Reshaping a helical minibinder against a bacterial reductase

The target was free methionine-R-sulfoxide reductase from Bacillota, possibly one domain of it: MTLEIKGIENLDNKERLDYMVDFGKATIKTEDDMIAMMANITSIIFNVVENLNWAGFYLVKEGELVLGPFQGLPACTRLSEEGVCVAAWKDKKVMRIENVHDFPGHVACDSASNSELVLPILVKDEVIGVLYLDSPSLGRFTSLEEEKFRELVKAMEEELSK

The starting binder was an 80-residue miniprotein: DSRSRRRRRRFRRLRREVYRIAQRFLRRQEAINRKELANKPPSERRARLRQLRIQFAQFQQWFLQQLARRRRRRRRRRRQ

Co-folded model of the target and the binder:
């Protein structure tokens, strides 16, 4: 049984981001298994936010990032040495990349990616994973996207820290 | 006994949080649709707002069902 997502076709980008955050927070509050929660969060993001090519999580396991729940085409299953996701993990910082071709050491697991947004997820001051988004458009992710996805990740961090 | 009371309070709190999130979603969408539909015929405005209210009900029902399933799963685990 699935929830239909209808009536959003006329919403602009900000309105879609607000809807995604609300829907995502409801998911966080109603599902307590991390993988099930992340799986539905990626589905919500990918179905509500326009102009994404990939949305998913990578999880920290034994010194590397391992592919978690996602929407899009198959991607690298492990990331450990370089790339935007590894930078977000190691530096504990949101990485917002207007043009991936300008990022030294970019790992091109998604060849259709031109811009990216990566948010680390911290539980008790440790990064447990990252939320990774990309788009075929340059500059797809602005300070607005960063703010709204940070709001979602914060809600997730608060629930997972309990 | 005291653990049961704490579980009931947490469940009610989570239910209220789902309701508040759903209400915030509805209020945002109603405001947006009223503004965008201000120059449309009254029948079109009514149809669009009715559709929105159906979506709100589906949203709320979905997440309340997920919360109820979570509660049943937790009860089963305690009995095993």
């Amino acid at each position: 049984m699935t929830l239909e997502i209808k009536g959003i076709e006329n919403l602009d980008n900000k309105e879609r981001l607000d809807y995604m955050v609300d829907f995502g927070k409801a998911t966080i509050k109603t599902e307590d298994d991390m993988i099930a929660m992340m799986a539905n969060i990626t589905s919500i993001i990918f179905n509500v936010v326009e102009n994404l090519n990939w949305a998913g999580f990578y999880l920290v396991k034994e010194g590397e990032l391992v592919l978690g729940p996602f929407q899009g085409l198959p991607a690298c299953t492990r990331l450990s040495e370089e790339g935007v996701c590894v930078a977000a993990w190691k530096d504990k910082k949101v990485m917002r990349i207007e043009n991936v071709h300008d990022f030294p050491g970019h790992v091109a697991c998604d060849s259709a990616s031109n811009s990216e947004l990566v948010l680390p997820i911290l539980v008790k001051d440790e990064v447990i994973g990252v939320l990774y988004l990309d788009s075929p458009s340059l500059g797809r992710f602005t300070s607005l996207e960063e703010e709204k996805f940070r709001e979602l990740v914060k809600a997730m961090e608060e629930e997972l820290s309990k | 006994d005291s653990r049961s009371r704490r579980r009931r309070r947490r469940f009610r709190r989570l239910r209220r949080e789902v309701y508040r999130i759903a209400q915030r979603f509805l209020r945002r969408q109603e405001a947006i649709n009223r503004k965008e539909l201000a120059n449309k015929p009254p029948s079109e405005r009514r149809a669009r707002l009715r559709q929105l209210r159906i979506q709100f009900a589906q949203f709320q029902q979905w997440f309340l069902q997920q919360l109820a399933r979570r509660r049943r799963r937790r009860r089963r685990r305690r009995r095993q």

The binder laid two helices across a mostly helical site. Target residues Tyr19, Phe23 and Ala26, with nearby Leu3, formed a hydrophobic center, flanked by Asp18 and Asp22 on one side and Lys29, Thr30, Glu31 and Asp32 on another. Every structure and binding effect here came from computational prediction, not measurement.

1. The first mutant changed binder Glu36 to Gln and Leu67 to Asp. Glu36 had sat near the like-charged target Glu15, and Leu67 against target Thr30. The pair was inferior by the score and was dropped. The model could not place it reliably. Putting a carboxylate where leucine had packed may have outweighed any relief from repulsion.

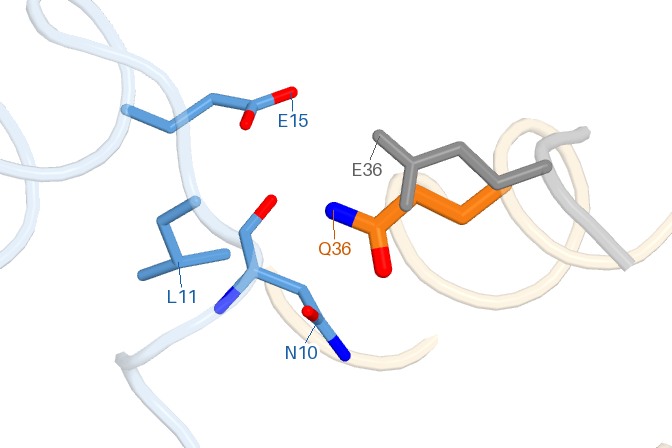
Glu36 to Gln near target Asn10, Leu11 and Glu15, overlaid on the earlier pose, with the old side chain gray, the new one orange and target residues blue. Only one of the repeated predictions is pictured each time, with dashes for its possible hydrogen bonds; the text goes by what most predictions agree on, which may be fewer bonds.

2. Binder Gln65, on the second helix with no consistent target contact, went to Leu. Predicted affinity hardly moved, and Gln stayed. The leucine only grazed target Met1, probably burying too little surface to matter.

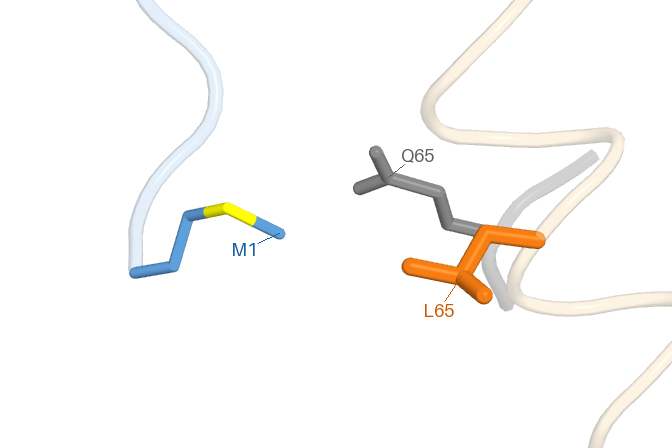
Gln65 to Leu beside target Met1.

3. Next came binder Gln58 to Glu and Arg74 to Gln. Gln58 had brushed target Leu3, while Arg74 had formed a salt bridge with target Asp32. This mutant was expected to be a stronger binder and became the best design so far. Glu58 made no lasting contact, and Gln74 hydrogen-bonded to Asp32. Both mutations reduced the binder's considerable positive charge, perhaps easing repulsion among its arginines, but neither was tested alone.

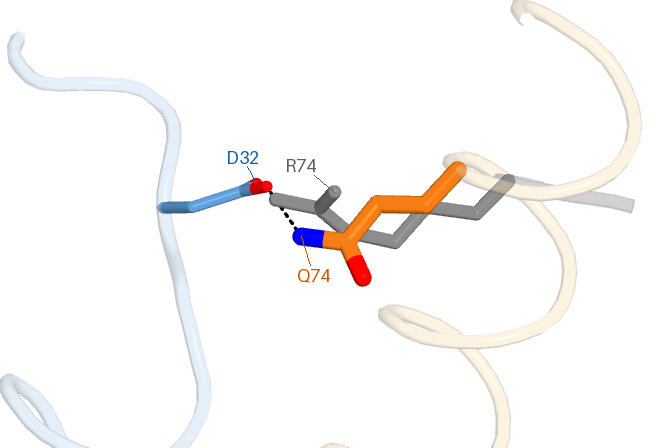
Arg74 to Gln beside target Asp32.

4. This mutant combined binder Phe59 to Leu with Arg70 to Val. Phe59 had rested on target Phe23. Arg70 had hydrogen-bonded to the target's Lys29 backbone and formed salt bridges with Asp32 and Glu159. The mutations were predicted to destabilize the complex and were discarded. No dependable pose emerged. Short, nonpolar valine could supply none of those polar interactions, making it the likelier cause.

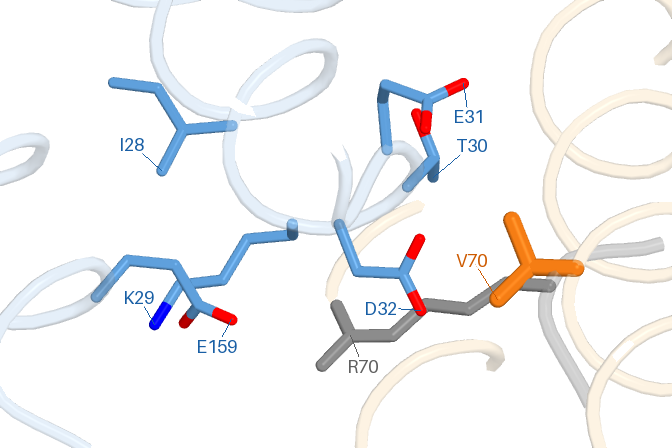
Arg70 to Val near target Lys29, Thr30, Asp32 and Glu159.

5. Binder Pro41 to Ser, in a loop clear of the target, accompanied Phe59 to Met, opposite target Phe23. The score was essentially level, so neither was kept. Ser41 remained uninvolved, while Met59 touched target Leu3 and Phe23, apparently an adequate substitute for the ring.

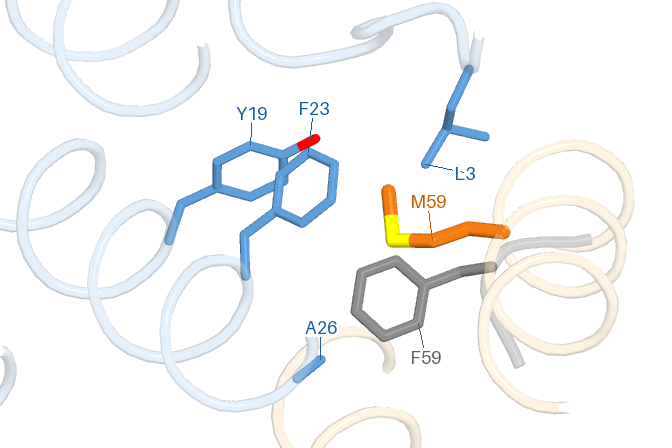
Phe59 to Met among target Leu3, Tyr19, Phe23 and Ala26.

6. Binder Phe59 to Tyr, again facing target Phe23, was paired with Gln66 to His, which had lightly touched target Thr30. Predicted affinity was about the same, and both were set aside. Tyr59 packed against target Leu3, Tyr19 and Phe23 and hydrogen-bonded to Tyr19 and the backbone of Glu4 and Lys6. His66 remained marginal, and binder Phe63 lost touch with Leu3. The new bonds may only have repaid the cost of stripping water from the hydroxyl.

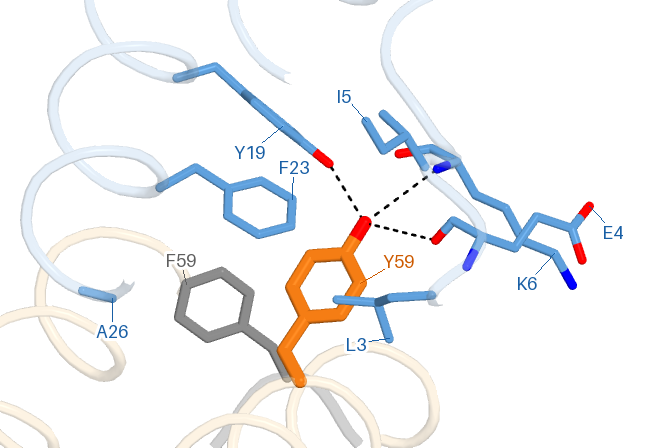
Phe59 to Tyr near target Leu3, Glu4, Lys6, Tyr19 and Phe23.

7. Binder Phe59 to Met was then tried alone, replacing the ring that lay on target Phe23. The complex was predicted to be about as stable as before, and Phe59 stayed. Methionine contacted target Leu3 instead, seemingly trading one hydrophobic contact for another.

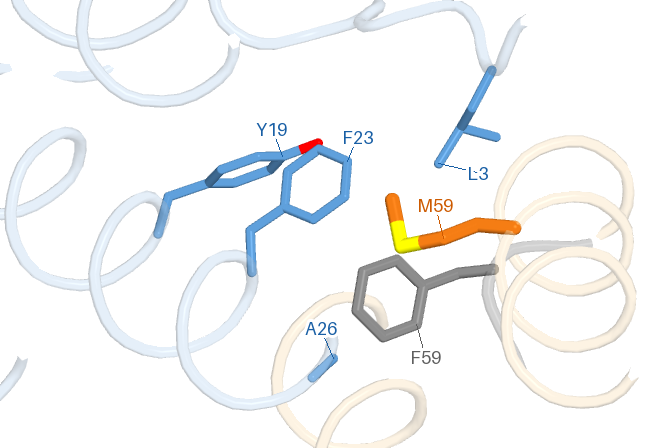
Phe59 to Met with target Leu3, Tyr19, Phe23 and Ala26.

8. Binder Phe25 to Tyr altered a first-helix ring resting on target Tyr19, and Gln74 to Arg restored the original partner of target Asp32. Predicted affinity decreased, and neither was retained. Tyr25 still met Tyr19 and Arg74 regained its salt bridge, but binder Arg73 lost its bridge to Asp32 and Arg70 its bond to the target's Lys29 backbone. The arginines may have competed, though the added hydroxyl could also have hurt.

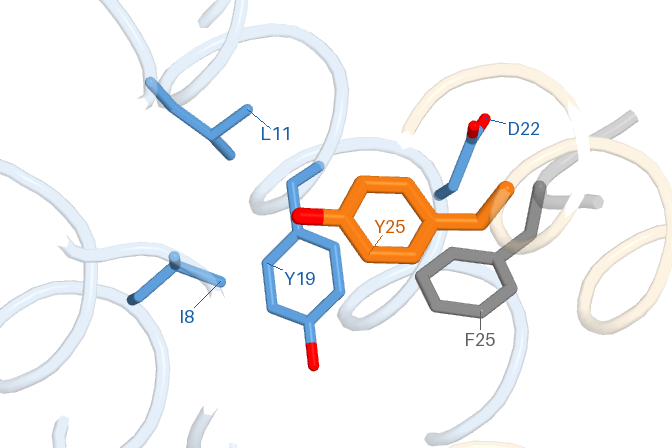
Phe25 to Tyr near target Ile8, Leu11, Tyr19 and Asp22.

9. The next mutations were binder Arg70 to Asn and Arg77 to Lys. Both arginines had paired with target Asp32, and Arg70 had also reached Glu159 and the Lys29 backbone. The mutant was expected to be a weaker binder and was rejected. Asn70 hydrogen-bonded only to the target's Thr30 backbone, Lys77 disengaged, and binder Arg73 let go of target Glu31. Losing charge pairs along this acidic edge probably accounted for the decline.

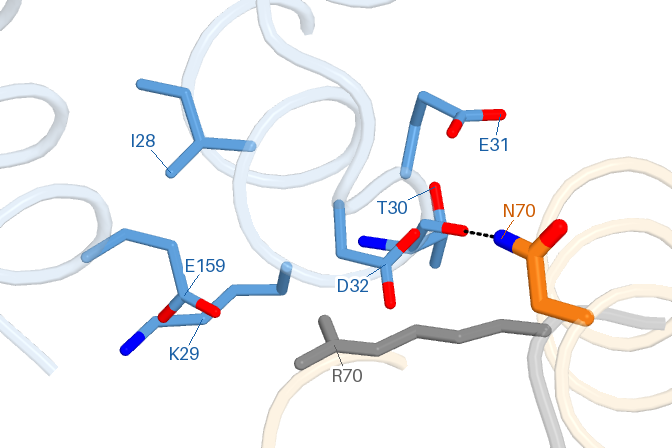
Arg70 to Asn near target Lys29, Thr30, Asp32 and Glu159.

10. Binder Ile32 to Val shortened a side chain lying on target Leu11 and Glu15, while Phe59 to Ile replaced the ring on target Phe23. The score showed no real difference, and the best design so far stood. Val32 kept both partners, and Ile59 touched target Leu3 and Phe23, suggesting that these positions accepted smaller hydrophobic residues.

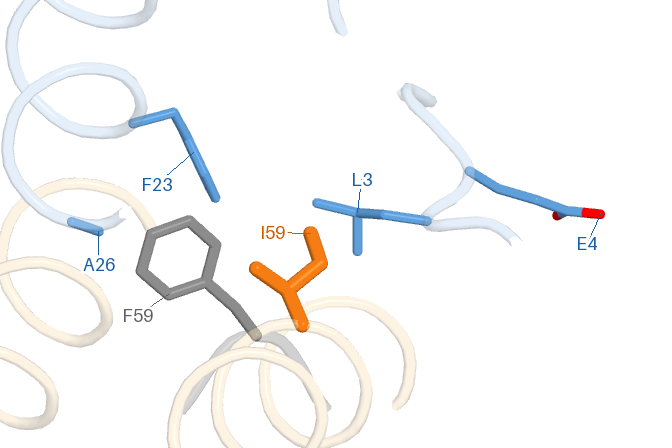
Phe59 to Ile near target Leu3, Glu4, Phe23 and Ala26.

11. Binder Arg28 to Ala came with Phe63 to Glu. Arg28 had lain against target Asp18 and formed a salt bridge with Asp22, while Phe63 had covered target Leu3, Phe23, Ala26, Thr27 and Thr30. Predicted affinity decreased sharply, and the pair was abandoned. The binder had no trustworthy placement. Either removing the salt bridge or pushing a charge into the hydrophobic center could have been responsible.

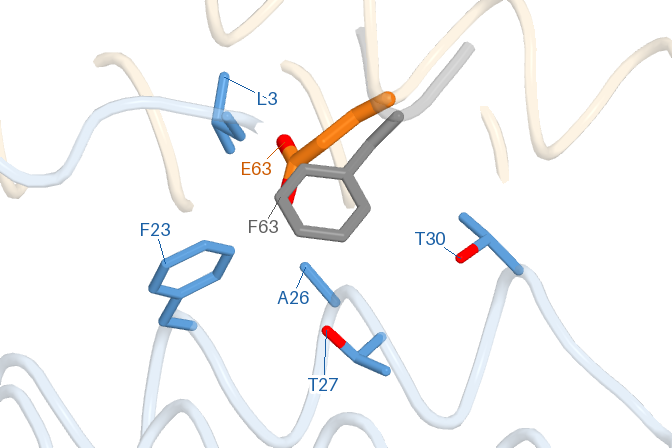
Phe63 to Glu among target Leu3, Phe23, Ala26, Thr27 and Thr30.

12. Binder Phe25 to Met and Phe63 to Leu replaced the ring on target Tyr19 and the ring spanning target Leu3, Phe23, Ala26, Thr27 and Thr30. Superior by the score, this mutant became the best design so far. Met25 reached Tyr19, Asp22 and Phe23, while Leu63 held only Ala26. Binder Leu14 and Ile21 gained contact with target Lys29, and Val18 with Thr30. Less bulk may have let the first helix settle closer, although the two mutations' contributions could not be separated.

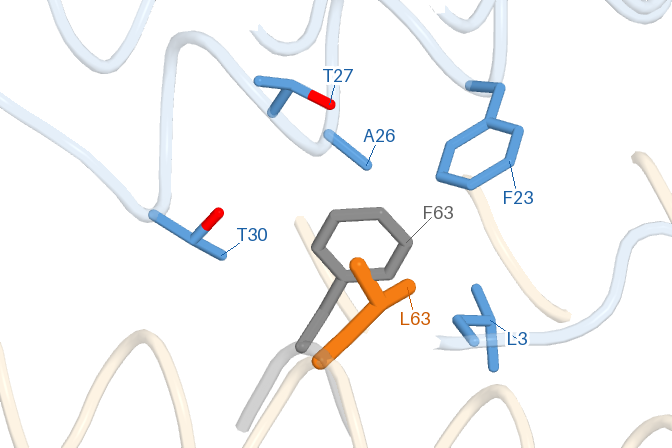
Phe63 to Leu among target Leu3, Phe23, Ala26, Thr27 and Thr30.

13. Binder Trp62 to Ile was combined with Arg70 to Asn. Trp62 had leaned on target Leu3, and Arg70 had engaged target Lys29, Thr30, Asp32 and Glu159. The result was expected to be a much weaker binder and was not kept. Ile62 touched target Met1 and Leu3, while Asn70 again bonded only to the Thr30 backbone. Binder Arg77 lost Asp32, and Arg13 approached the like-charged target Lys29 and Lys162. The disrupted charge pairing probably hurt, perhaps compounded by losing the large tryptophan ring.

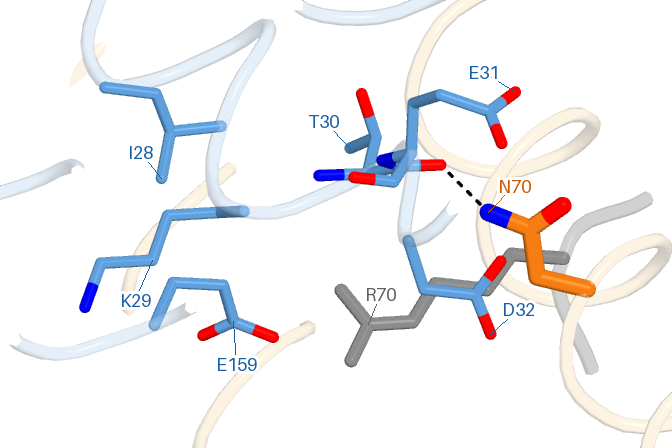
Arg70 to Asn beside target Lys29, Thr30, Glu31, Asp32 and Glu159.

14. Binder Arg48 to Lys changed a residue with no regular target partner, and Arg73 to Val changed one forming salt bridges with target Glu31 and Asp32. Predicted affinity was virtually unchanged, and both arginines stayed. Neither replacement engaged the target. Arg73's bridges were perhaps too exposed to water to contribute much.

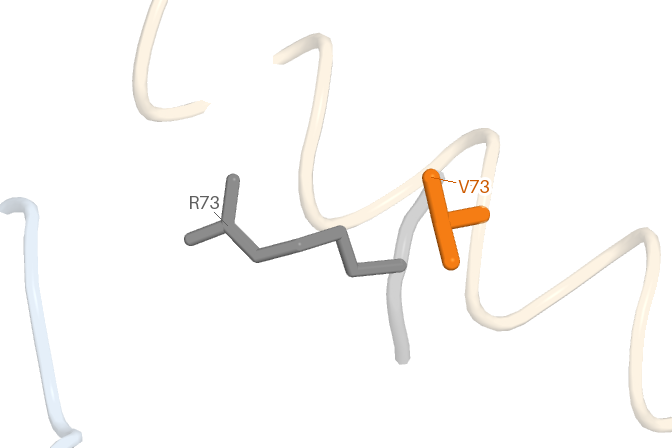
Arg73 to Val, with the old binder overlaid on the new pose and no target residue near enough to draw.

15. Binder Phe59 to Met was tried again, now alongside the retained Met25 and Leu63, where Phe59 had been touching target Leu3 and Phe23. The mutation was predicted to stabilize the complex greatly and was kept. Met59 contacted target Leu3, Tyr19 and Phe23, and binder Trp62 and Leu63 both closed onto Phe23. Since the same mutation had been neutral alongside Phe25 and Phe63, its benefit apparently depended on those neighbors. With their rings gone, flexible methionine may have allowed a snugger fit.

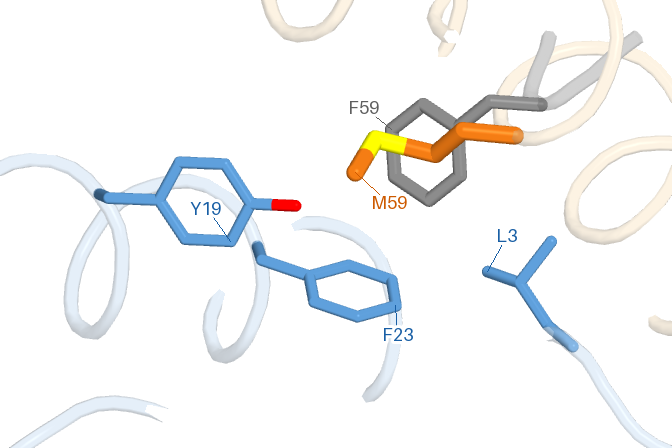
Phe59 to Met against target Leu3, Tyr19 and Phe23.

That last mutant was the best overall, far superior to the start by the score and with a confidently modelled interface. It carried Phe25 to Met, Gln58 to Glu, Phe59 to Met, Phe63 to Leu and Arg74 to Gln.

Its sequence was: DSRSRRRRRRFRRLRREVYRIAQRMLRRQEAINRKELANKPPSERRARLRQLRIQFAEMQQWLLQQLARRRRRQRRRRRQ

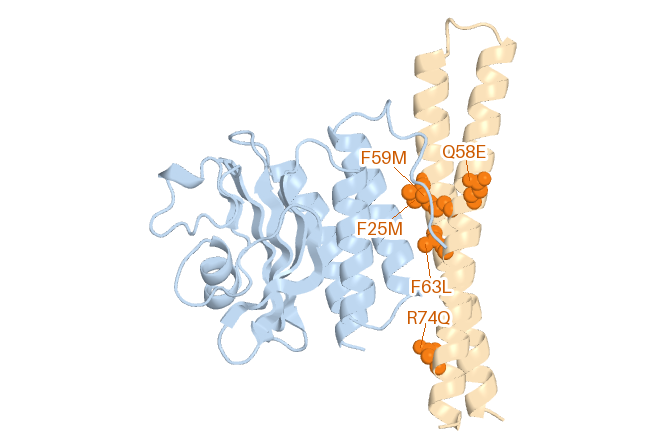
The final complex, with the target pale blue, the binder pale orange and side chains that differ from the start as orange spheres.

Against this target, the predictions favored a closely fitted hydrophobic cluster: binder Met25, Met59, Trp62 and Leu63 around target Phe23, extending to Leu3, Tyr19 and Ala26. The two methionines and leucine together outperformed the original phenylalanines, with Met59 helping only in that company.

Around the cluster, the favored design kept binder Arg24 and Arg28 by target Asp22, Glu17 by Lys29 and Leu67 on Thr30. At the acidic edge, the predictions favored long, positive Arg70 and neutral Gln74, while Arg73 appeared dispensable. They argued against shortening Arg70, crowding another arginine in at 74, or placing acids at binder positions 63 and 67, though each of those cautions rested on mutations made in pairs.